# Minibinder edits against a Chloroflexota MarR family protein

The target was a MarR family protein from Chloroflexota, possibly a single domain of it.

Target sequence: MIKLNNNRNDFCDLALLERVNADPDISQSDLAQDLSIAIGTVNRRLQQLVKNDFIQVERTHRRKLRYTLTPKGRTLYRTLTQAYIKQSFDVYRQVRQQVKDVLKAVTDAGITTVRLNGEGDVRDVCRLTCLEYHVKITNDPDAPEIVVDGLDIRIE

Starting binder sequence: MSRKEIEDEREIKIAALVPYLRYKRRFGEPNREEFVDIFIEFFALNFGGDSERLEELREEILEELEEF

Structure prediction before any mutation:
């Protein structure tokens, strides 16, 4: 798993904006469950987003709240999404060359199938690079393994 | 088309897939067209490109995302 330095408030806000954009009638308890954060945190962050005019709230029938992104909120949503894309792009650039070097060594050795362990962002780069280099991913225990240890990638 | 241009297009498509998959894992499925529009804006601001080339890239990325 790659450890990334994220601003938790910015990406918590992005997650809230994404969920509200997808479902304006979502409850705060469902938001807390979906995001695995305390409901008090959801309430506080939503109050700030409303106070700063990123989200407009209205009371509908039966005491439910409906959330709508304001034009200012849509701008924030796009800005935070671009920041997340940039961060992901930076991670990709850090590991992509290393993964390409590993896959070149694999193909130079005549290896056409590998095991790929782990989960997460670096594994995704490995998987996509395997597809690019026409190397199959297998569960065969005798196949060589691409080992992902943080940002370090090697073949075993 | 030069070899560098071919390699750059392949790199760009993979570079778009990584943030998409990471976003999906963290925040849930975004509106795909909106996500790619935002990526293309990011890409244009950082690397440039004419509008026809950026539109071709947009369409190719959207096509790739349908498989994920």
């Amino acid at each position: 798993m790659i450890k990334l330095n994220n601003n938790r408030n910015d990406f918590c806000d992005l997650a809230l904006l994404e969920r509200v954009n997808a479902d304006p009638d979502i409850s705060q308890s469902d938001l807390a469950q979906d995001l695995s954060i305390a409901i008090g945190t959801v309430n506080r962050r939503l109050q700030q987003l409303v106070k700063n005019d990123f989200i407009q709230v209205e009371r509908t029938h039966r005491r439910k709240l409906r959330y709508t992104l304001t034009p200012k909120g849509r701008t924030l949503y796009r800005t935070l999404t671009q920041a997340y894309i940039k961060q992901s792009f930076d991670v990709y650039r850090q590991v992509r060359q290393q993964v390409k070097d590993v896959l070149k060594a694999v193909t130079d050795a005549g290896i056409t199938t590998v095991r790929l362990n782990g989960e997460g962002d670096v594994r995704d780069v490995c998987r996509l690079t395997c597809l690019e280099y026409h190397v199959k991913i297998t569960n065969d225990p005798d196949a060589p393994e691409i080992v992902v240890d943080g940002l370090d990638i090697r073949i075993e | 088309m030069s070899r560098k241009e071919i390699e750059d297009e392949r790199e760009i498509k993979i570079a778009a897939l990584v943030p998409y998959l990471r976003y999906k894992r963290r925040f849930g499925e975004p509106n795909r067209e909106e996500f790619v529009d935002i990526f293309i804006e990011f890409f244009a601001l950082n690397f440039g490109g004419d509008s026809e080339r950026l539109e071709e890239l947009r369409e190719e990325i959207l096509e790739e995302l349908e498989e994920f």

All structures and binding changes described here came from computational prediction, and none was observed experimentally.

## The two helices and their connecting loop

Carrying A15G and Y23M, the first candidate was predicted to bind better than the starting design. Both edits lay in helix 1. A15 had rested on target F89 and Y92, which glycine only grazed. Y23 had hydrogen-bonded to target E18, whereas methionine kept its contact with target Y84 and reached T81. Binder F39 also gained target F89. Less bulk and a flexible nonpolar chain may have let the helices settle, though neither edit was tested alone. This became the parent sequence.

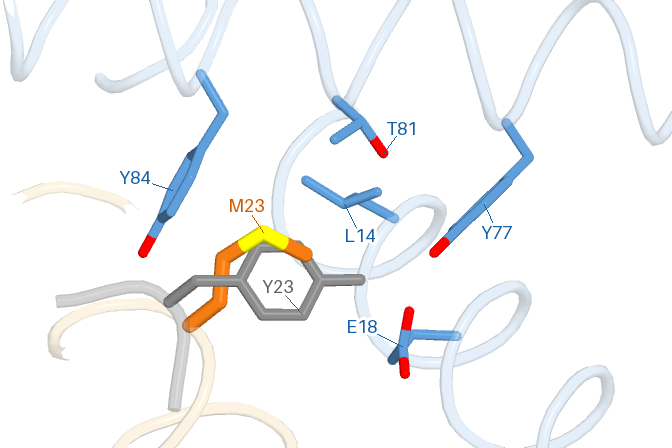
Y23M beside target E18, T81 and Y84, with the old side chain in gray, the new one in orange and target residues in blue. Throughout, dashed lines are the polar contacts of just the one model drawn; only those that persist from model to model count as bonds in the text.

Were the parent sequence to take on E11M and E41M, the predicted result would be a loss of binding. In helix 1, E11 had formed salt bridges with target R96 and K100; in helix 2, E41 had formed one with target R78. Methionine stayed against target Y92 at position 11 but could replace none of these charge pairs, a plausible cost. The edits were dropped.

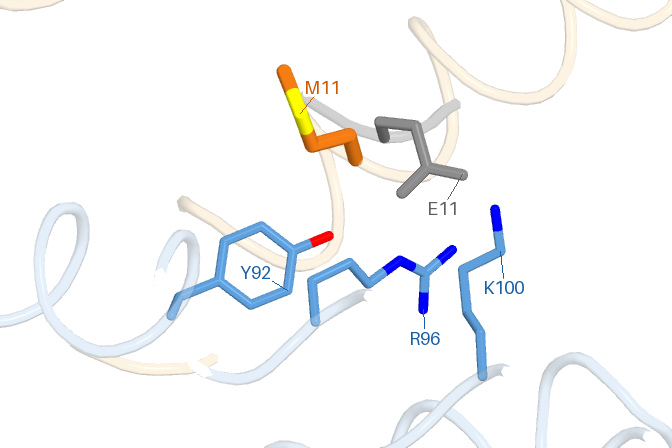
E11M with target Y92, R96 and K100.

Against the target, R26V and I38D made for an essentially unchanged binder in the prediction. Valine gave up R26's contact with target F11. In helix 2, I38 had lain across target Y77, R78, T81 and Q82, while aspartate kept only T81, and binder E34 lost its salt bridge to target R74. These contacts appeared dispensable, but the edits offered no gain and were not kept.

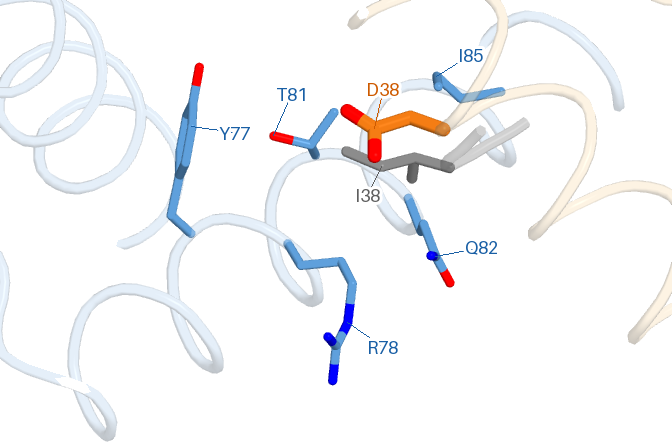
I38D with target Y77, R78, T81, Q82 and I85.

The pairing of E11D and F42K seemed to hurt modelled binding and was set aside. Aspartate preserved the salt bridges to target R96 and K100, though it lost a side-chain hydrogen bond to Y92. In helix 2, F42 had covered target I85, K86 and F89; lysine met only Q82, and binder F47 came away from target F89 and R93. Losing aromatic cover over this largely hydrophobic patch was the likelier cause.

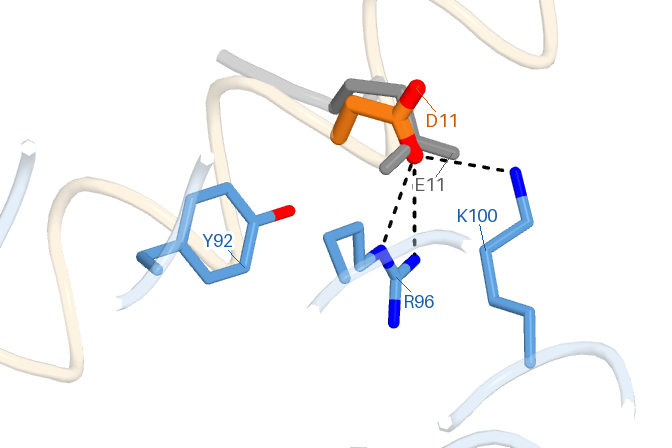
E11D with target Y92, R96 and K100.

With R10S and F35N, the candidate was predicted to rank far below the parent sequence, which stayed in place. Serine was too short to maintain R10's salt bridge from helix 1 to target E132. In helix 2, asparagine exchanged F35's packing against target I85 for a hydrogen bond to Y77. That polar contact may have been a poor substitute for a large hydrophobic ring, although the two edits' effects were not separated.

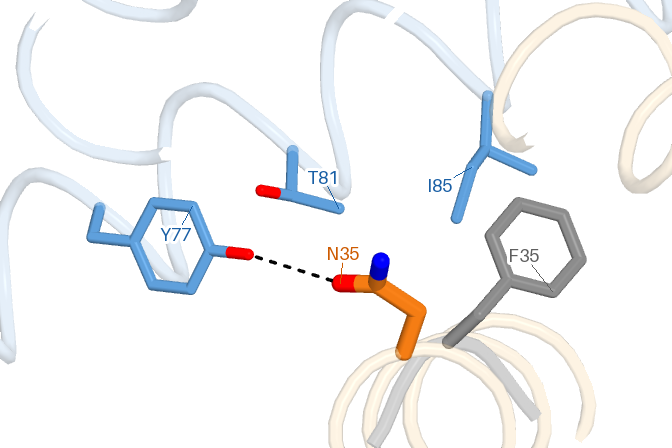
F35N with target Y77, T81 and I85.

Carrying G15K and P30L, the binder was greatly impaired in predicted binding, and neither edit survived. G15 had sat near target F89 and Y92, but lysine merely brushed L128. In the connecting loop, P30 had skimmed target E18, whereas leucine pressed against T81 and I85. Binder E11, I14 and V18 each lost a contact. Helix 1 may have been displaced, either by lysine in a space suited to small residues or by a reshaped loop.

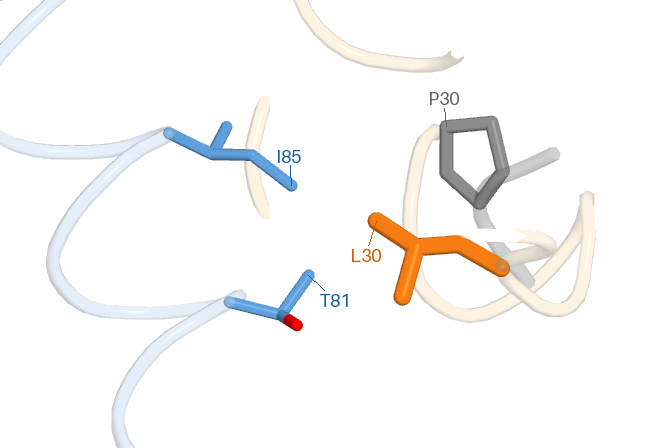
P30L with target T81 and I85, the old binder superimposed on the new pose.

Adding E34R and F42R to helix 2 brought a predicted loss of binding, so both were discarded. R34 traded glutamate's links to target N21 and R74 for a salt bridge with E18. R42 retained target K86 but left I85 and F89, and binder F47 again lost its hold on the target. The resemblance to F42K suggested that a long positive side chain could not replace the ring at position 42.

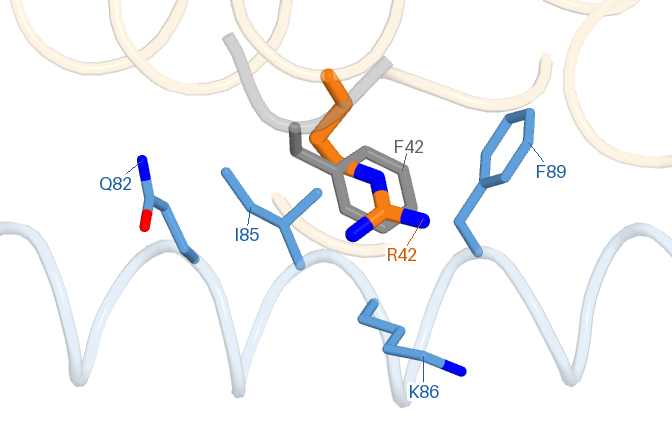
F42R with target Q82, I85, K86 and F89.

Against the target, I14N and P19I in helix 1 made for a better predicted binder. Asparagine gave up I14's contacts with target Y92 and R96, kept L128 and added a hydrogen bond to E132. Isoleucine retained P19's contacts with target I85 and S88 and extended to F89. Fuller hydrophobic packing, removal of a mid-helix proline or the new hydrogen bond could each have helped. The gain came despite broken salt bridges from binder R10 to target E132 and binder E11 to target K100. This candidate became the parent sequence.

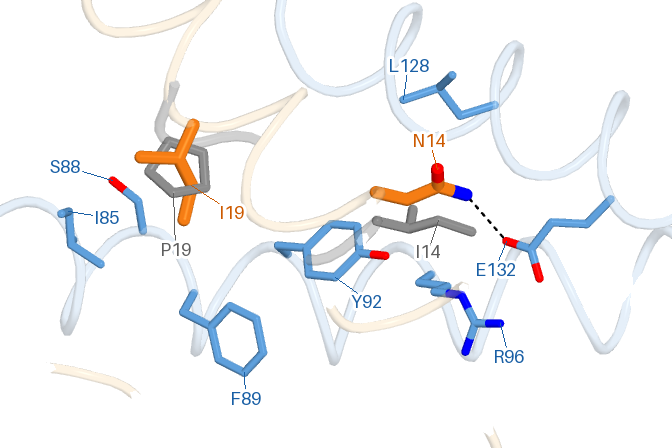
I14N and P19I with target I85, S88, F89, Y92, R96, L128 and E132.

## The binder's N-terminal segment

The edits I6V and D8E seemed not to matter for predicted binding and were left out. I6 had touched target R93, and D8 had sat near the like charge of target E132. Neither replacement made a stable contact. Binder E7 now approached target E132 instead, so one repulsion may simply have replaced another.

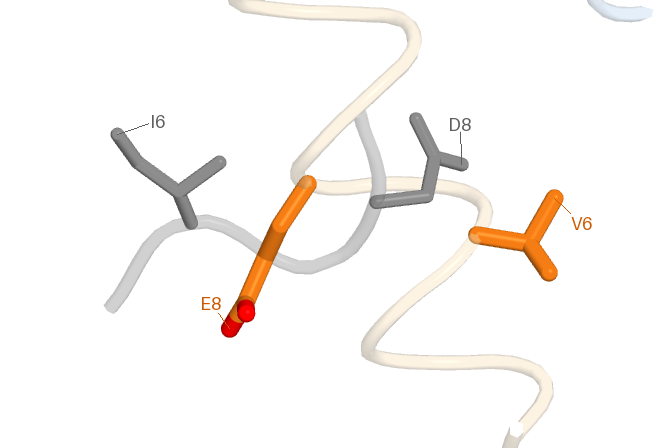
I6V and D8E, with the old binder superimposed on the new pose and no target residue near enough to draw.

With M1E and I6Y, the candidate was expected to bind about as well as the parent sequence, which was retained. Binder M1 had touched target D90, and I6 target R93, but neither new residue engaged the target consistently. Binder E7 also lost its salt bridge to target K100. This loop segment appeared to contribute little.

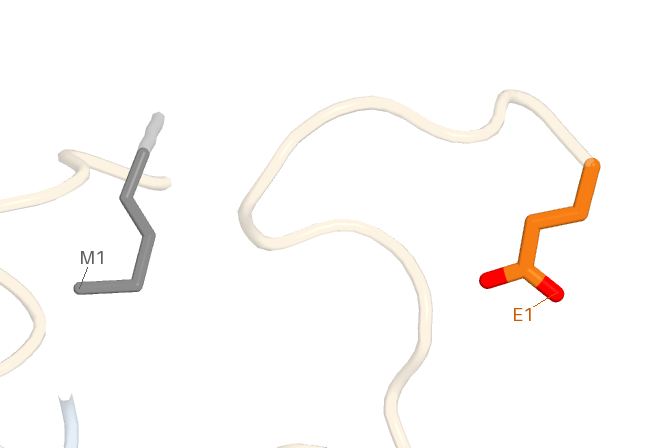
M1E, with the old binder superimposed on the new pose and no target residue within drawing range.

## The flanks of the hydrophobic patch

Carrying R22Y and R26H late in helix 1, the binder was unchanged in predicted binding. Tyrosine lost R22's salt bridge to target D121 but hydrogen-bonded to that residue's backbone and lay against target I2, Y84 and S88. Histidine, replacing a scarcely engaged arginine, reached target M1 and F11 and also hydrogen-bonded to D121. The new contacts may have offset the lost charge pair. Neither edit was adopted.

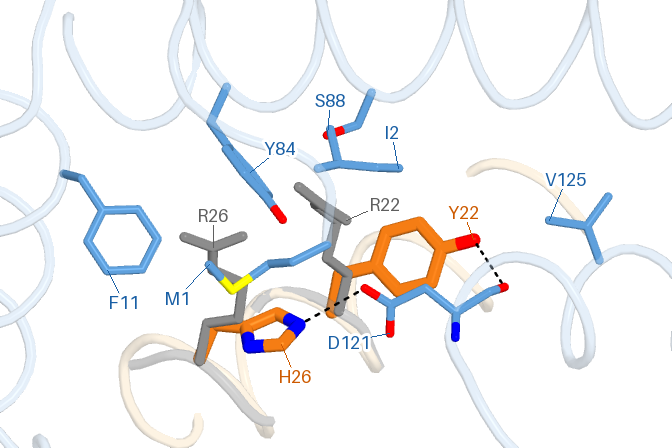
R22Y and R26H with target M1, I2, F11, Y84, S88 and D121.

Introducing L17V and I38Y produced no change in computed binding, and the parent sequence stood. In helix 1, valine met target L128 more closely than leucine had. Y38 kept target R78 and T81 and gained Y77, while leaving Q82 and I85. Together with I38D, this suggested that position 38 tolerated very different side chains.

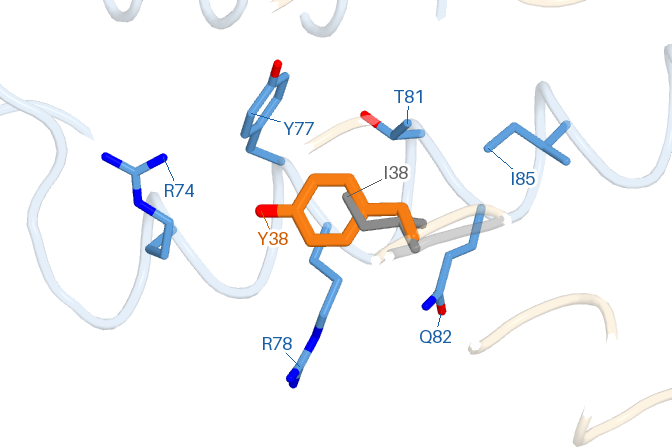
I38Y with target Y77, R78, T81, Q82 and I85.

Against the target, M1E and R10T made for a binder predicted to be about as good as before, and were not carried forward. Glutamate again lost the contact with target D90. Threonine rested against target E132 as R10 had, that arginine's salt bridge being already absent in the parent sequence. This pointed tentatively to F35N as the larger problem in the earlier R10S candidate.

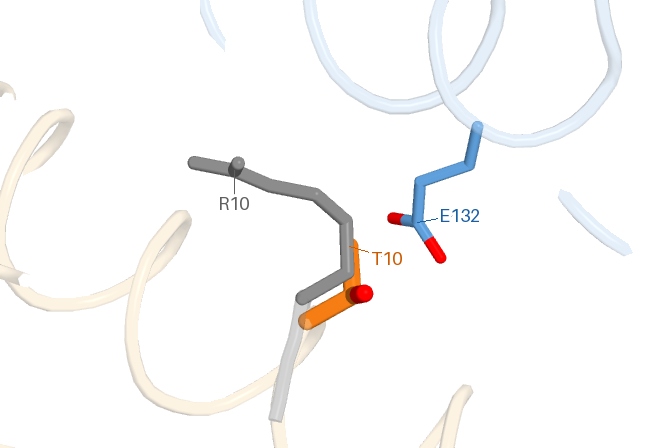
R10T with target E132.

Together, L21R and R25N in helix 1 seemed to leave modelled binding as it was, and were passed over. R25 had formed salt bridges with target D121 and D124, while asparagine made no lasting contact. R21 replaced a loosely engaged leucine and paired with target D124, though it also approached the positive R127. Moving the arginine one helical turn may have preserved enough attraction to this acidic patch.

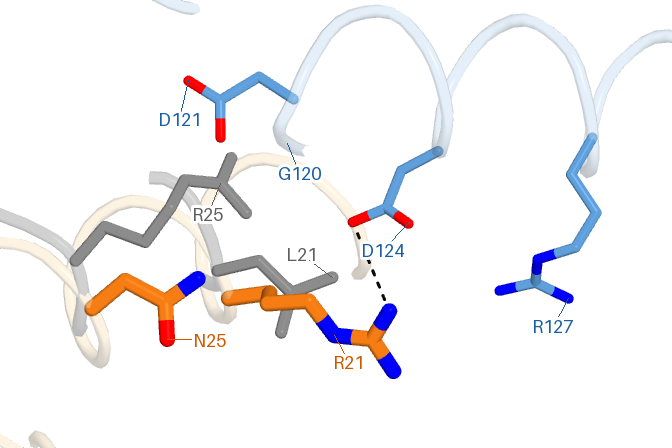
L21R and R25N with target G120, D121, D124 and R127.

With F27I and E41D, the candidate ranked alongside the parent sequence in predicted binding and did not replace it. At the end of helix 1, isoleucine covered the same target residues as F27: F11, L14, A15, E18 and Y84. Aspartate lost E41's hydrogen bond to target Q82 but kept the salt bridge with R78. Each edit conserved the main chemistry of its site, which probably explained the tolerance.

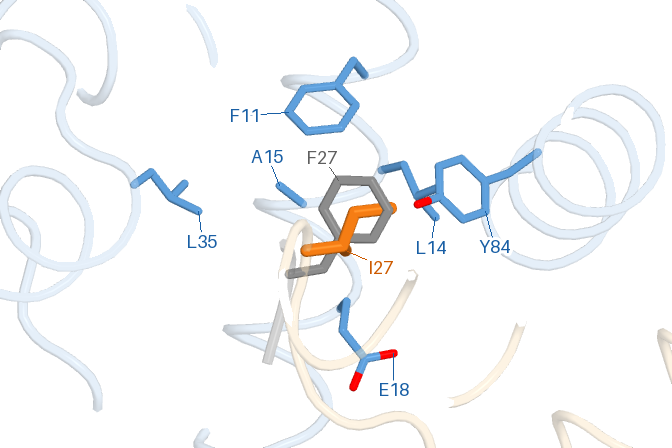
F27I with target F11, L14, A15, E18 and Y84.

Carrying I6P and L17I, the binder showed no predicted change in binding, so the edits were not kept. Proline lost I6's contact with target R93, consistent with the other tolerated edits at that position. Isoleucine at 17 fitted more closely against target L128, as valine had, again without apparent benefit.

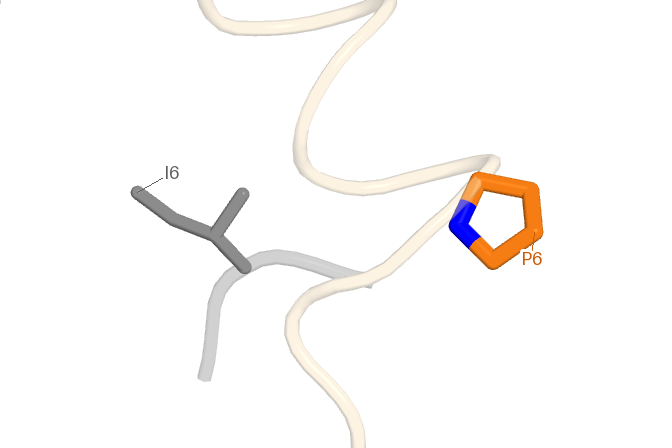
I6P, with the old binder superimposed on the new pose and no target residue close enough to show.

## The whole interface

The best design carried I14N, A15G, P19I and Y23M. It was predicted to bind far better than the starting design, with a confidently modelled interface.

Final binder sequence: MSRKEIEDEREIKNGALVIYLRMKRRFGEPNREEFVDIFIEFFALNFGGDSERLEELREEILEELEEF

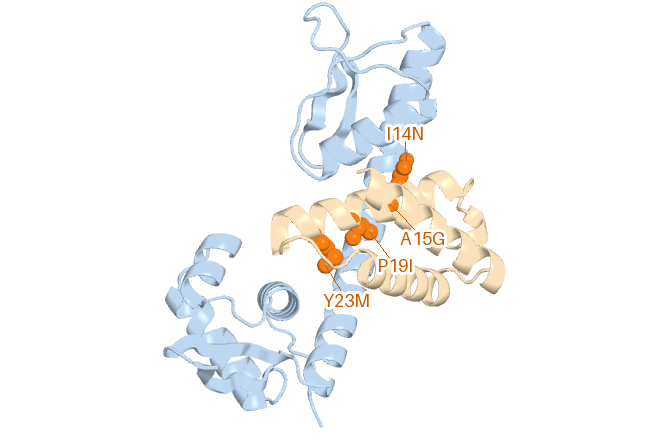
The final complex, with the target in pale blue, the binder in pale orange and side chains that differ from the start as orange spheres.

Because edits came in pairs, preferences at single positions remained inferences. The predictions chiefly favored hydrophobic cover over target I85 and F89, supplied by binder I19, F35, F39, F42 and F47. They also favored glycine at binder position 15 beside target Y92, methionine at 23 against target T81 and Y84, and asparagine at 14 within reach of target E132. Binder position 27 accepted either an aromatic or an aliphatic side chain against target F11 and L14.

Around this center, the predictions were consistent with keeping complementary charges: acidic residues at binder 11 and 41 facing target R96 and R78, and an arginine near target D121 and D124. Binder positions 1, 6, 8, 17, 26 and 38 were permissive. The changes to avoid, each seen in a candidate with weaker predicted binding, were a positive residue at 42, a small polar one at 35, lysine at 15 combined with leucine at 30, and removal of both acids at 11 and 41.